# Shaping a nanobody against a Clostridium core-binding domain

The starting design is a 123-residue nanobody with no reliably predicted position on its target, a core-binding (CB) domain-containing protein from Clostridium. All structures and binding effects described here are computed rather than measured.

Target sequence: MLEKFENYLLYKEHKSSSTIKTYSRYIQKFINWYYISSGKKLLKLNMEIINNYKDYLVFIKKRKQTTLNVELSALTKFNSFFCYKNAPKNYITSKKHKNINYS

Starting nanobody: EVQLVESGGGVVQPGGSLRLSCAASGFTSDFAFLYWYRQAAGIERELIAAIFASGNTDYVDSVKGRFTISRDNSENTMYLQMNSLRAEDTGLYYCARRAPSPDDDYSPSPIIWGQGTLVTVSS

Modelled complex:
């Protein structure tokens, strides 16, 4: 999952290698937190899960200042990755040759 | 339509103890991260304790070591054991959770609140 997220940041979002490294570290912390908190592997994402982690960071861990802003930016991009990853494939030029519109 | 109902609040002397309960009803089919918040007069609600689906817990520093959150999975009930109560613990105590979301739903997930139960630590 994390390698696919890194590729998304590089090729779809055009992020620098330093940004990708930083975001990947924070998303690994999120994935570990989910496993510890739920006892389950993170396979699907919804805003309840993201908002639970945000609540934890803000109110329990008291993350402050610049670090919190970067963590929230990483989570926003991870949510975008899940939206991108789960979007209906309404076109295809090289994969299974199905023509699907883009939105 | 998840509903949360707190109970167990009351008046207690400093150093005393109380046990709050939070009963959940309605649709509850996902992992449940459950929270206790408190609100003193004129202040925003603050998150003070969380219990995660795994059973792991966490607390803000001001209550750590004095408050214990727990849950009874068979009764869909969460508890907050409050020991060594202080005057600054006086306030309205809410249980809370994020609204359930289907998998792959990226719509906002608001907080569901109970009505609150009043704790008064009289000096």
């Amino acid at each position: 999952m994390l390698e696919k997220f890194e590729n998304y940041l590089l090729y779809k979002e055009h992020k620098s290698s330093s940004t990708i490294k930083t975001y990947s570290r924070y998303i690994q912390k999120f994935i570990n937190w989910y496993y510890i908190s739920s006892g389950k592997k993170l396979l699907k994402l919804n805003m309840e899960i993201i908002n639970n982690y945000k609540d934890y960071l803000v109110f329990i861990k008291k993350r402050k200042q610049t670090t919190l802003n970067v963590e929230l930016s990483a989570l926003t991009k991870f949510n975008s990755f899940f939206c991108y990853k789960n979007a209906p494939k309404n076109y295809i030029t090289s994969k299974k040759h199905k023509n699907i519109n883009y939105s | 339509e998840v509903q949360l109902v707190e109970s167990g609040g009351g008046v207690v002397q400093p150093g005393g103890s109380l046990r709050l309960s939070c009963a959940a009803s309605g649709f509850t089919s996902d992992f449940a991260f459950l929270y206790w918040y408190r609100q003193a007069a004129g202040i925003e609600r603050e998150l003070i304790a969380a219990i995660f689906a795994s059973g792991n817990t966490d607390y803000v520093d001001s209550v750590k070591g004095r408050f214990t959150i727990s849950r009874d999975n068979s009764e869909n009930t969460m508890y907050l054991q409050m020991n060594s109560l202080r005057a600054e613990d006086t306030g309205l105590y809410y249980c809370a959770r994020r609204a359930p979301s289907p998998d792959d739903d990226y719509s906002p997930s608001p907080i569901i609140w109970g009505q609150g139960t009043l704790v008064t630590v009289s000096s």

Numbering is sequential along each chain and follows no antibody scheme. Residues belong to the nanobody unless marked as the target's.

## CDR1 and the neighbouring loops

Predicted binding after Phe31Asp is far better than that of the starting design. The nanobody now takes up a defined position, although Asp31, in the first binding loop (CDR1), makes no lasting contact with the target. Contacts therefore do not explain the gain; a small, charged residue may simply suit this loop better than a hydrophobic ring. The change is carried forward.

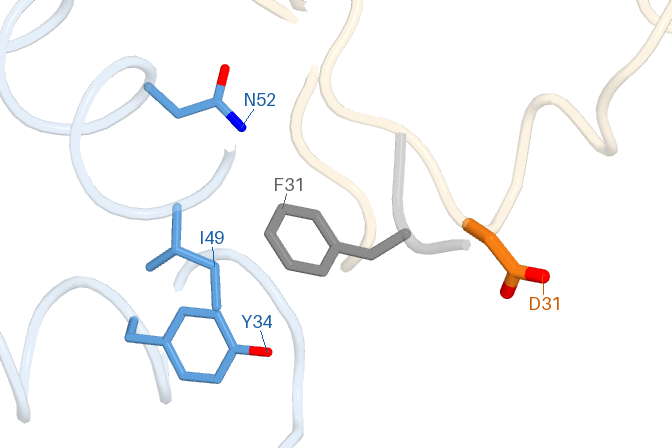
Phe31Asp with target Tyr34, Ile49 and Asn52, showing the old side chain in gray, the new one in orange and target residues in blue. In every panel, a dashed line is a polar contact in that particular model; the text goes by what most predictions agree on, which may be fewer bonds.

In the modelled complex, the Phe33Val/Ser101Asn mutant binds far less favorably than the best design so far. Phe33 in CDR1 normally rests against target Trp33, Ser37, Ser38 and Asn52, while Ser101 in CDR3 hydrogen-bonds to target Asn46 and Glu48. The mutant has no dependable placement. Valine may be too small to replace the ring, but either change could be responsible.

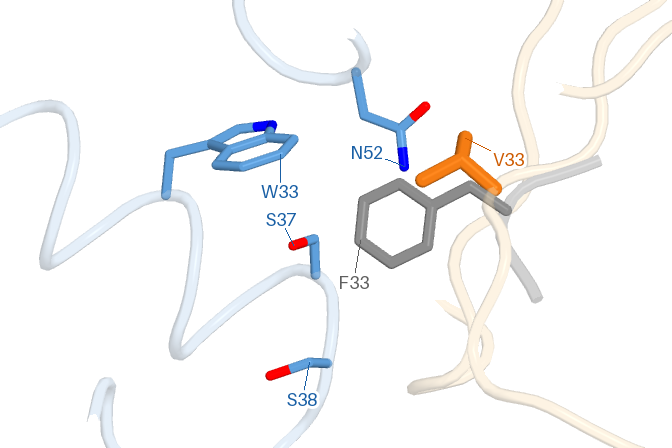
Phe33Val with target Trp33, Ser37, Ser38 and Asn52.

Incorporating Tyr35Leu is predicted to reduce affinity sharply. Tyr35 in CDR1 forms a hydrogen bond with target Asn52, which a leucine side chain cannot supply. That loss may be why the nanobody no longer settles into place.

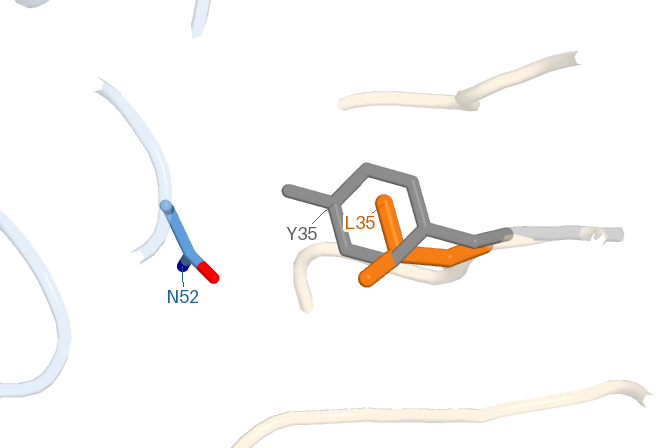
Tyr35Leu with target Asn52.

Tyr59Met is likely a wash for predicted binding. Both side chains only graze target Ile60, suggesting that this CDR2 position contributes little. Tyr59 stays.

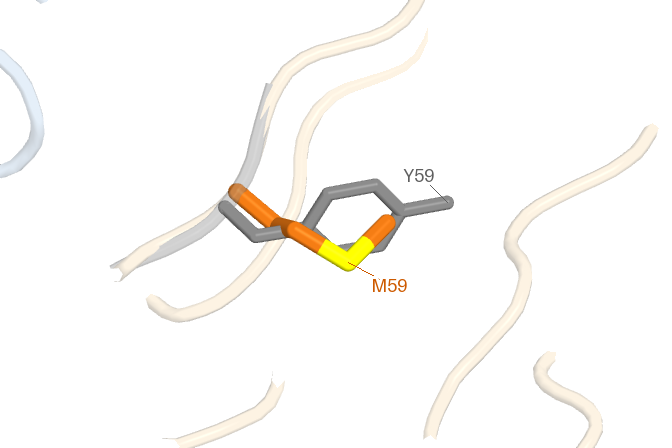
Tyr59Met, with no target residue close enough to draw.

If Tyr35Thr/Ser109Ile is introduced, binding is expected to weaken greatly. Threonine has a hydroxyl but is probably too short to reach target Asn52. In CDR3, bulkier isoleucine replaces a serine that fits against target Met47 and Glu48 and bonds through its backbone to target Asn51. No clear binding arrangement emerges, and the two effects cannot be separated.

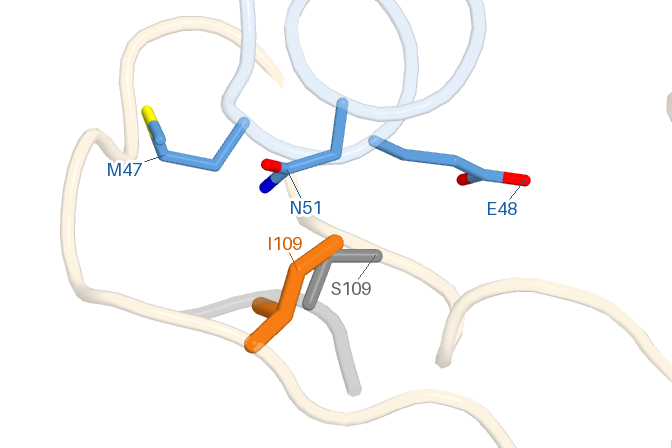
Ser109Ile with target Met47, Glu48 and Asn51.

## CDR2 at the end of a target helix, and nearby CDR1

Computed binding after Phe52Arg/Ala53Pro is better than that of the best design so far, and both changes are kept. Phe52 lies against target Ser37 and Tyr56, whereas Arg52 keeps only the Ser37 contact and adds a hydrogen bond there. Proline, which has no backbone NH, gives up the backbone bond between Ala53 and target Ser37 and just brushes target Ser37 and Ser38.

Elsewhere, Phe33 loses touch with target Ser38, Leu47 with target Ile60, and Asn56 with the backbone of target Ile36. The new hydrogen bond or a stiffer loop might outweigh these losses, but the contacts alone do not settle it.

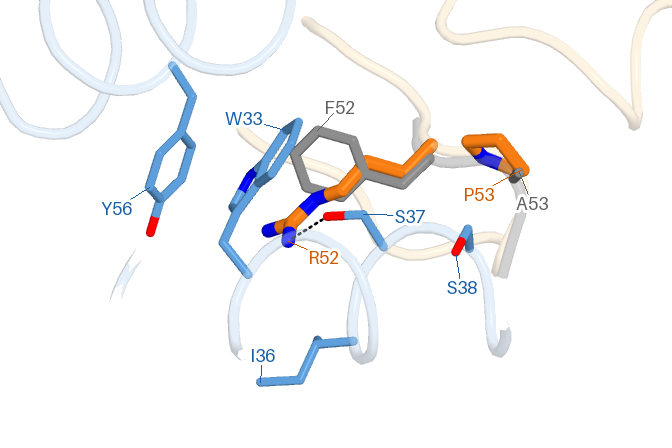
Phe52Arg/Ala53Pro with target Trp33, Ile36, Ser37, Ser38 and Tyr56.

In simulations, the Asp31Phe mutant binds far less favorably than the best design so far. Asp31 still has no steady partner on the target, yet restoring phenylalanine leaves the nanobody's position uncertain again. This points to an indirect effect, perhaps on the shape of CDR1.

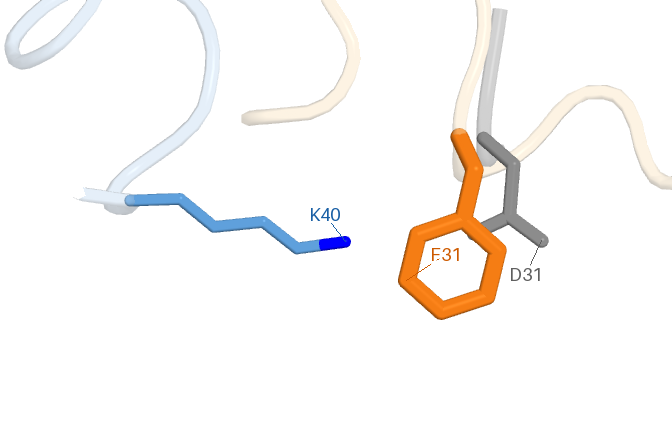
Asp31Phe laid onto the earlier design's pose, with target Lys40.

## CDR3 and CDR1 along the target's helices

Incorporating Ser101Tyr/Asp103Gly is predicted to cut affinity severely. Ser101 sits close to target Asn46 and Glu48, bonding to both through its backbone, and Asp103 leans on target Lys44. The mutant cannot be placed reliably. Tyrosine could crowd the site and glycine could loosen the loop, but this pair alone cannot distinguish the two.

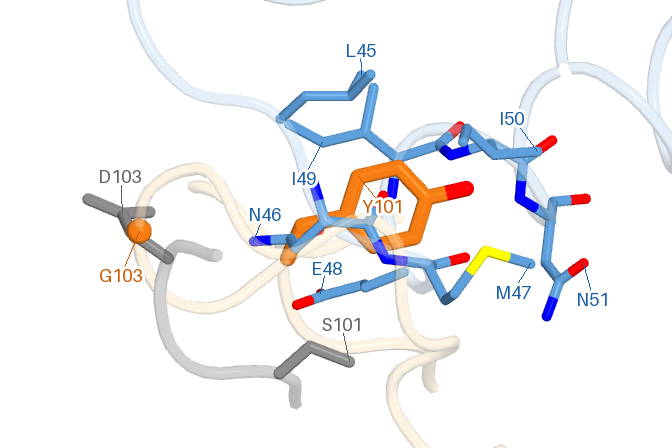
Ser101Tyr/Asp103Gly laid onto the earlier design's pose, with target Leu45 through Asn51.

Arg98Gln/Ser109Lys is likely a major setback for predicted binding. Arg98 in CDR3 lies across target Asn51 and Asn52 and forms a salt bridge with target Asp55, which neutral glutamine cannot reproduce. Lysine meanwhile puts a long chain where compact Ser109 meets target Met47 and Glu48. Either could explain why no convincing complex forms.

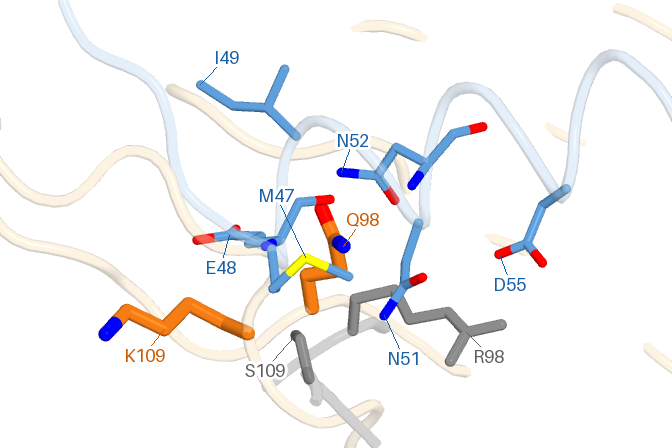
Arg98Gln/Ser109Lys laid onto the earlier design's pose, with target Met47, Glu48, Asn51, Asn52 and Asp55.

If Phe33Met is introduced, binding is expected to become much weaker. The ring's packing against target Trp33, Ser37 and Asn52 gives way to an ill-defined complex. Methionine is hydrophobic and fairly large, so this single change suggests that the site needs a flat, rigid aromatic surface.

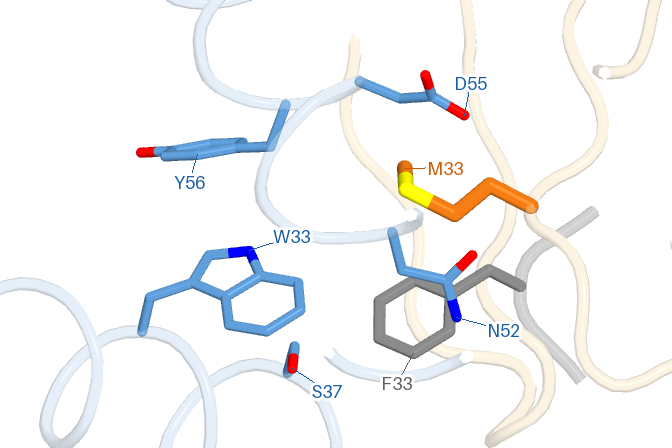
Phe33Met with target Trp33, Ser37, Asn52, Asp55 and Tyr56.

## The surface around target Ser37

Predicted binding after Arg52Tyr/Ser54Tyr is better than that of the best design so far, and the pair is carried forward. Tyr52 stays against target Ser37 without arginine's hydrogen bond. Tyr54 gives up serine's side-chain bonds to the backbone of target Ile36 and Ser37, but retains the backbone-to-backbone bond with Ser37 and now covers target Ser38 and Gly39.

In addition, framework Tyr37 meets target Phe59, Pro53 settles against target Ser38, and Asp103 gains a salt bridge to target Lys44. Broader packing seems to repay the lost hydrogen bonds, though neither tyrosine can be credited alone.

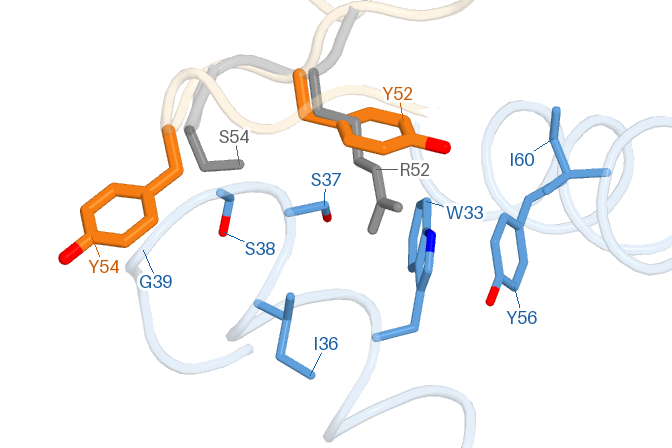
Arg52Tyr/Ser54Tyr with target Trp33, Ile36 through Gly39, Tyr56 and Ile60.

In the modelled complex, Phe33Ser/Asp58Arg binds far less favorably than the best design so far. It removes the ring facing target Trp33, Ser37 and Asn52, and reverses the charge of a CDR2 residue touching target Ile60. No trustworthy placement remains. Given the methionine result, losing Phe33 may be enough, leaving the effect of Arg58 unknown.

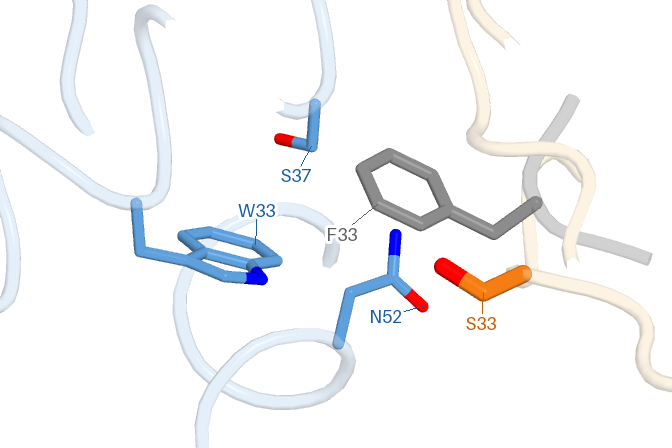
Phe33Ser with target Trp33, Ser37 and Asn52.

## CDR3 from target Lys44 to Asn51

Incorporating Ser109Phe is predicted to lower affinity greatly. The nanobody still docks, but Phe109 only skims target Asn51, losing serine's backbone bond there and its fit against target Met47 and Glu48. Arg98 also slips off target Asn52, and a new contact between Tyr106 and target Met47 does not compensate. A large side chain probably keeps the loop from approaching closely, which would also fit the isoleucine and lysine mutants.

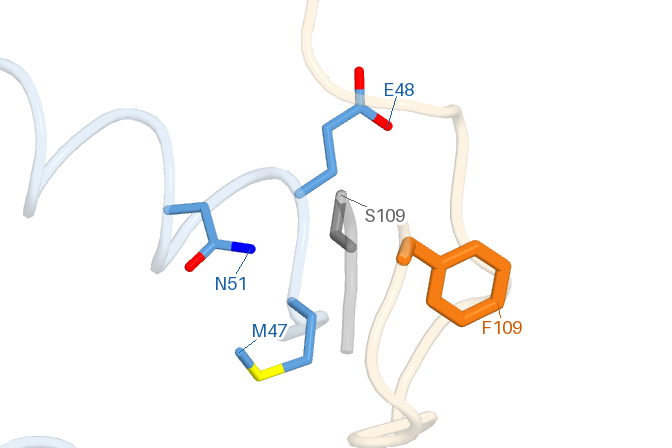
Ser109Phe with target Met47, Glu48 and Asn51.

Asp103Gly is likely neutral for computed binding, and Asp103 stays. Glycine loses the packing and salt bridge with target Lys44 and a hydrogen bond to target Asn46, while Ser101 stops packing against target Glu48. These interactions apparently add little, perhaps because water competes for the polar groups. The result also points to Ser101Tyr as the damaging half of Ser101Tyr/Asp103Gly, although that mutant has a different CDR2.

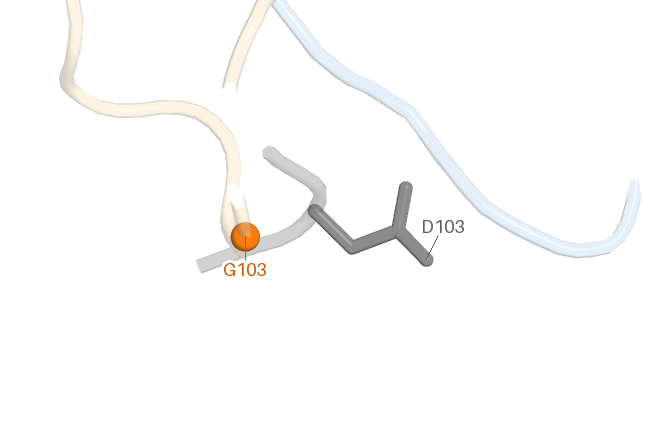
Asp103Gly with the old binder laid onto the new pose and no target residue close enough to draw.

If Ser101Thr/Pro102Lys is introduced, binding is expected to stay about the same. Threonine, still small and bearing a hydroxyl, preserves the hydrogen bonds to target Asn46 and Glu48, though it no longer packs against the latter. Position 102 hardly reaches target Asn46 as either proline or lysine. Neither change is kept.

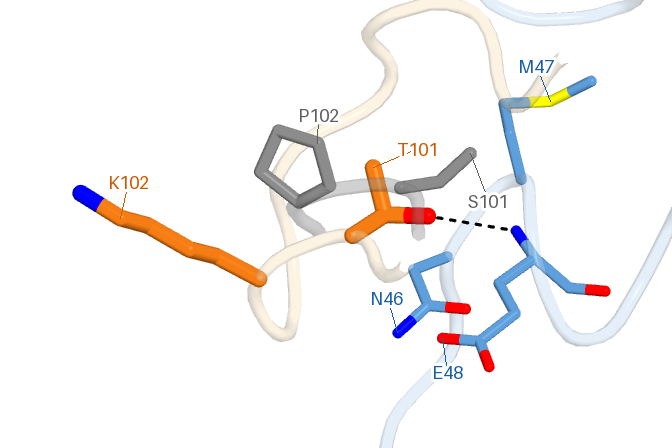
Ser101Thr/Pro102Lys with target Asn46, Met47 and Glu48.

## CDR2 together with the other loops

In simulations, Phe33Met/Pro53Ser binds far less favorably than the best design so far. It replaces both the ring against target Trp33, Ser37 and Asn52 and the proline against target Ser38, leaving the complex unresolved. Phe33Met is already damaging alone, so this says little about Ser53.

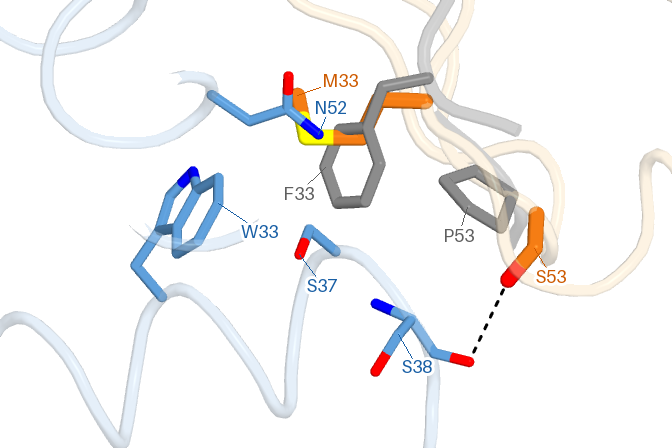
Phe33Met/Pro53Ser with target Trp33, Ser37, Ser38 and Asn52.

Incorporating Tyr52Phe/Ser101Tyr is predicted to reduce affinity steeply. Phenylalanine preserves the ring that meets target Ser37, whereas tyrosine adds considerable bulk where Ser101 bonds to target Asn46 and Glu48. The mutant finds no clear position. Ser101Tyr is the likelier cause, since an earlier design docks with Phe52, but it is never tested alone.

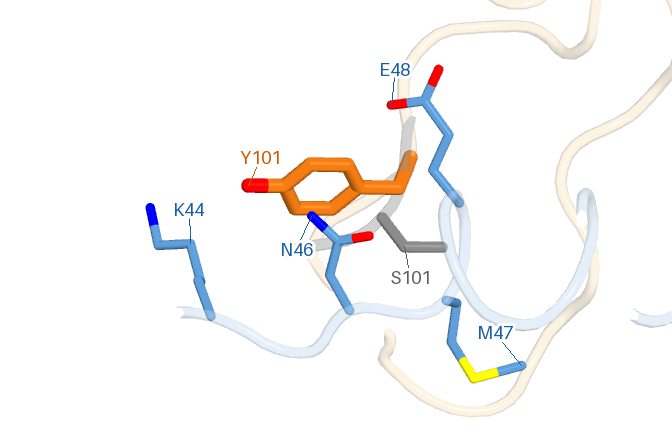
Ser101Tyr with target Lys44, Asn46, Met47 and Glu48.

## The whole interface

The best design overall carries Phe31Asp/Phe52Tyr/Ala53Pro/Ser54Tyr. It is predicted to bind far better than the start, with moderate confidence in the modelled interface.

Final nanobody: EVQLVESGGGVVQPGGSLRLSCAASGFTSDDAFLYWYRQAAGIERELIAAIYPYGNTDYVDSVKGRFTISRDNSENTMYLQMNSLRAEDTGLYYCARRAPSPDDDYSPSPIIWGQGTLVTVSS

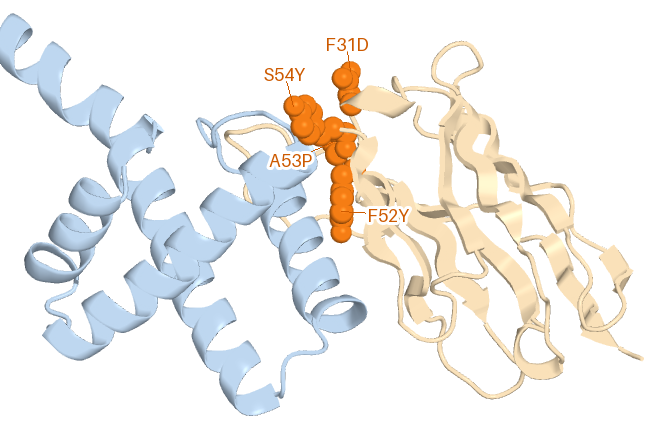
The final complex, with the target in pale blue, the nanobody in pale orange and side chains that differ from the start as orange spheres.

In CDR1, the predictions favor an aromatic Phe33 against target Trp33, Ser37 and Asn52, a Tyr35 that can hydrogen-bond to target Asn52, and aspartate over phenylalanine at position 31. In CDR2, they favor Tyr52, Pro53 and Tyr54 as a group covering target Ser37 through Gly39. Nearby, framework Tyr37 and Leu47 rest on target Phe59, though neither is varied.

In CDR3, they favor small residues where the backbone bonds to the target: serine or threonine at 101 and serine at 109. Arg97 and Arg98 offer positive charges to target Glu48 and Asp55, and Tyr106 lies against target Asn79 and Cys83, but their individual contributions are untested. Positions 59, 102 and 103 tolerate the replacements tried. The predictions argue against removing the ring at 33, shortening Tyr35, restoring phenylalanine at 31, or adding bulk at 109 and probably at 101.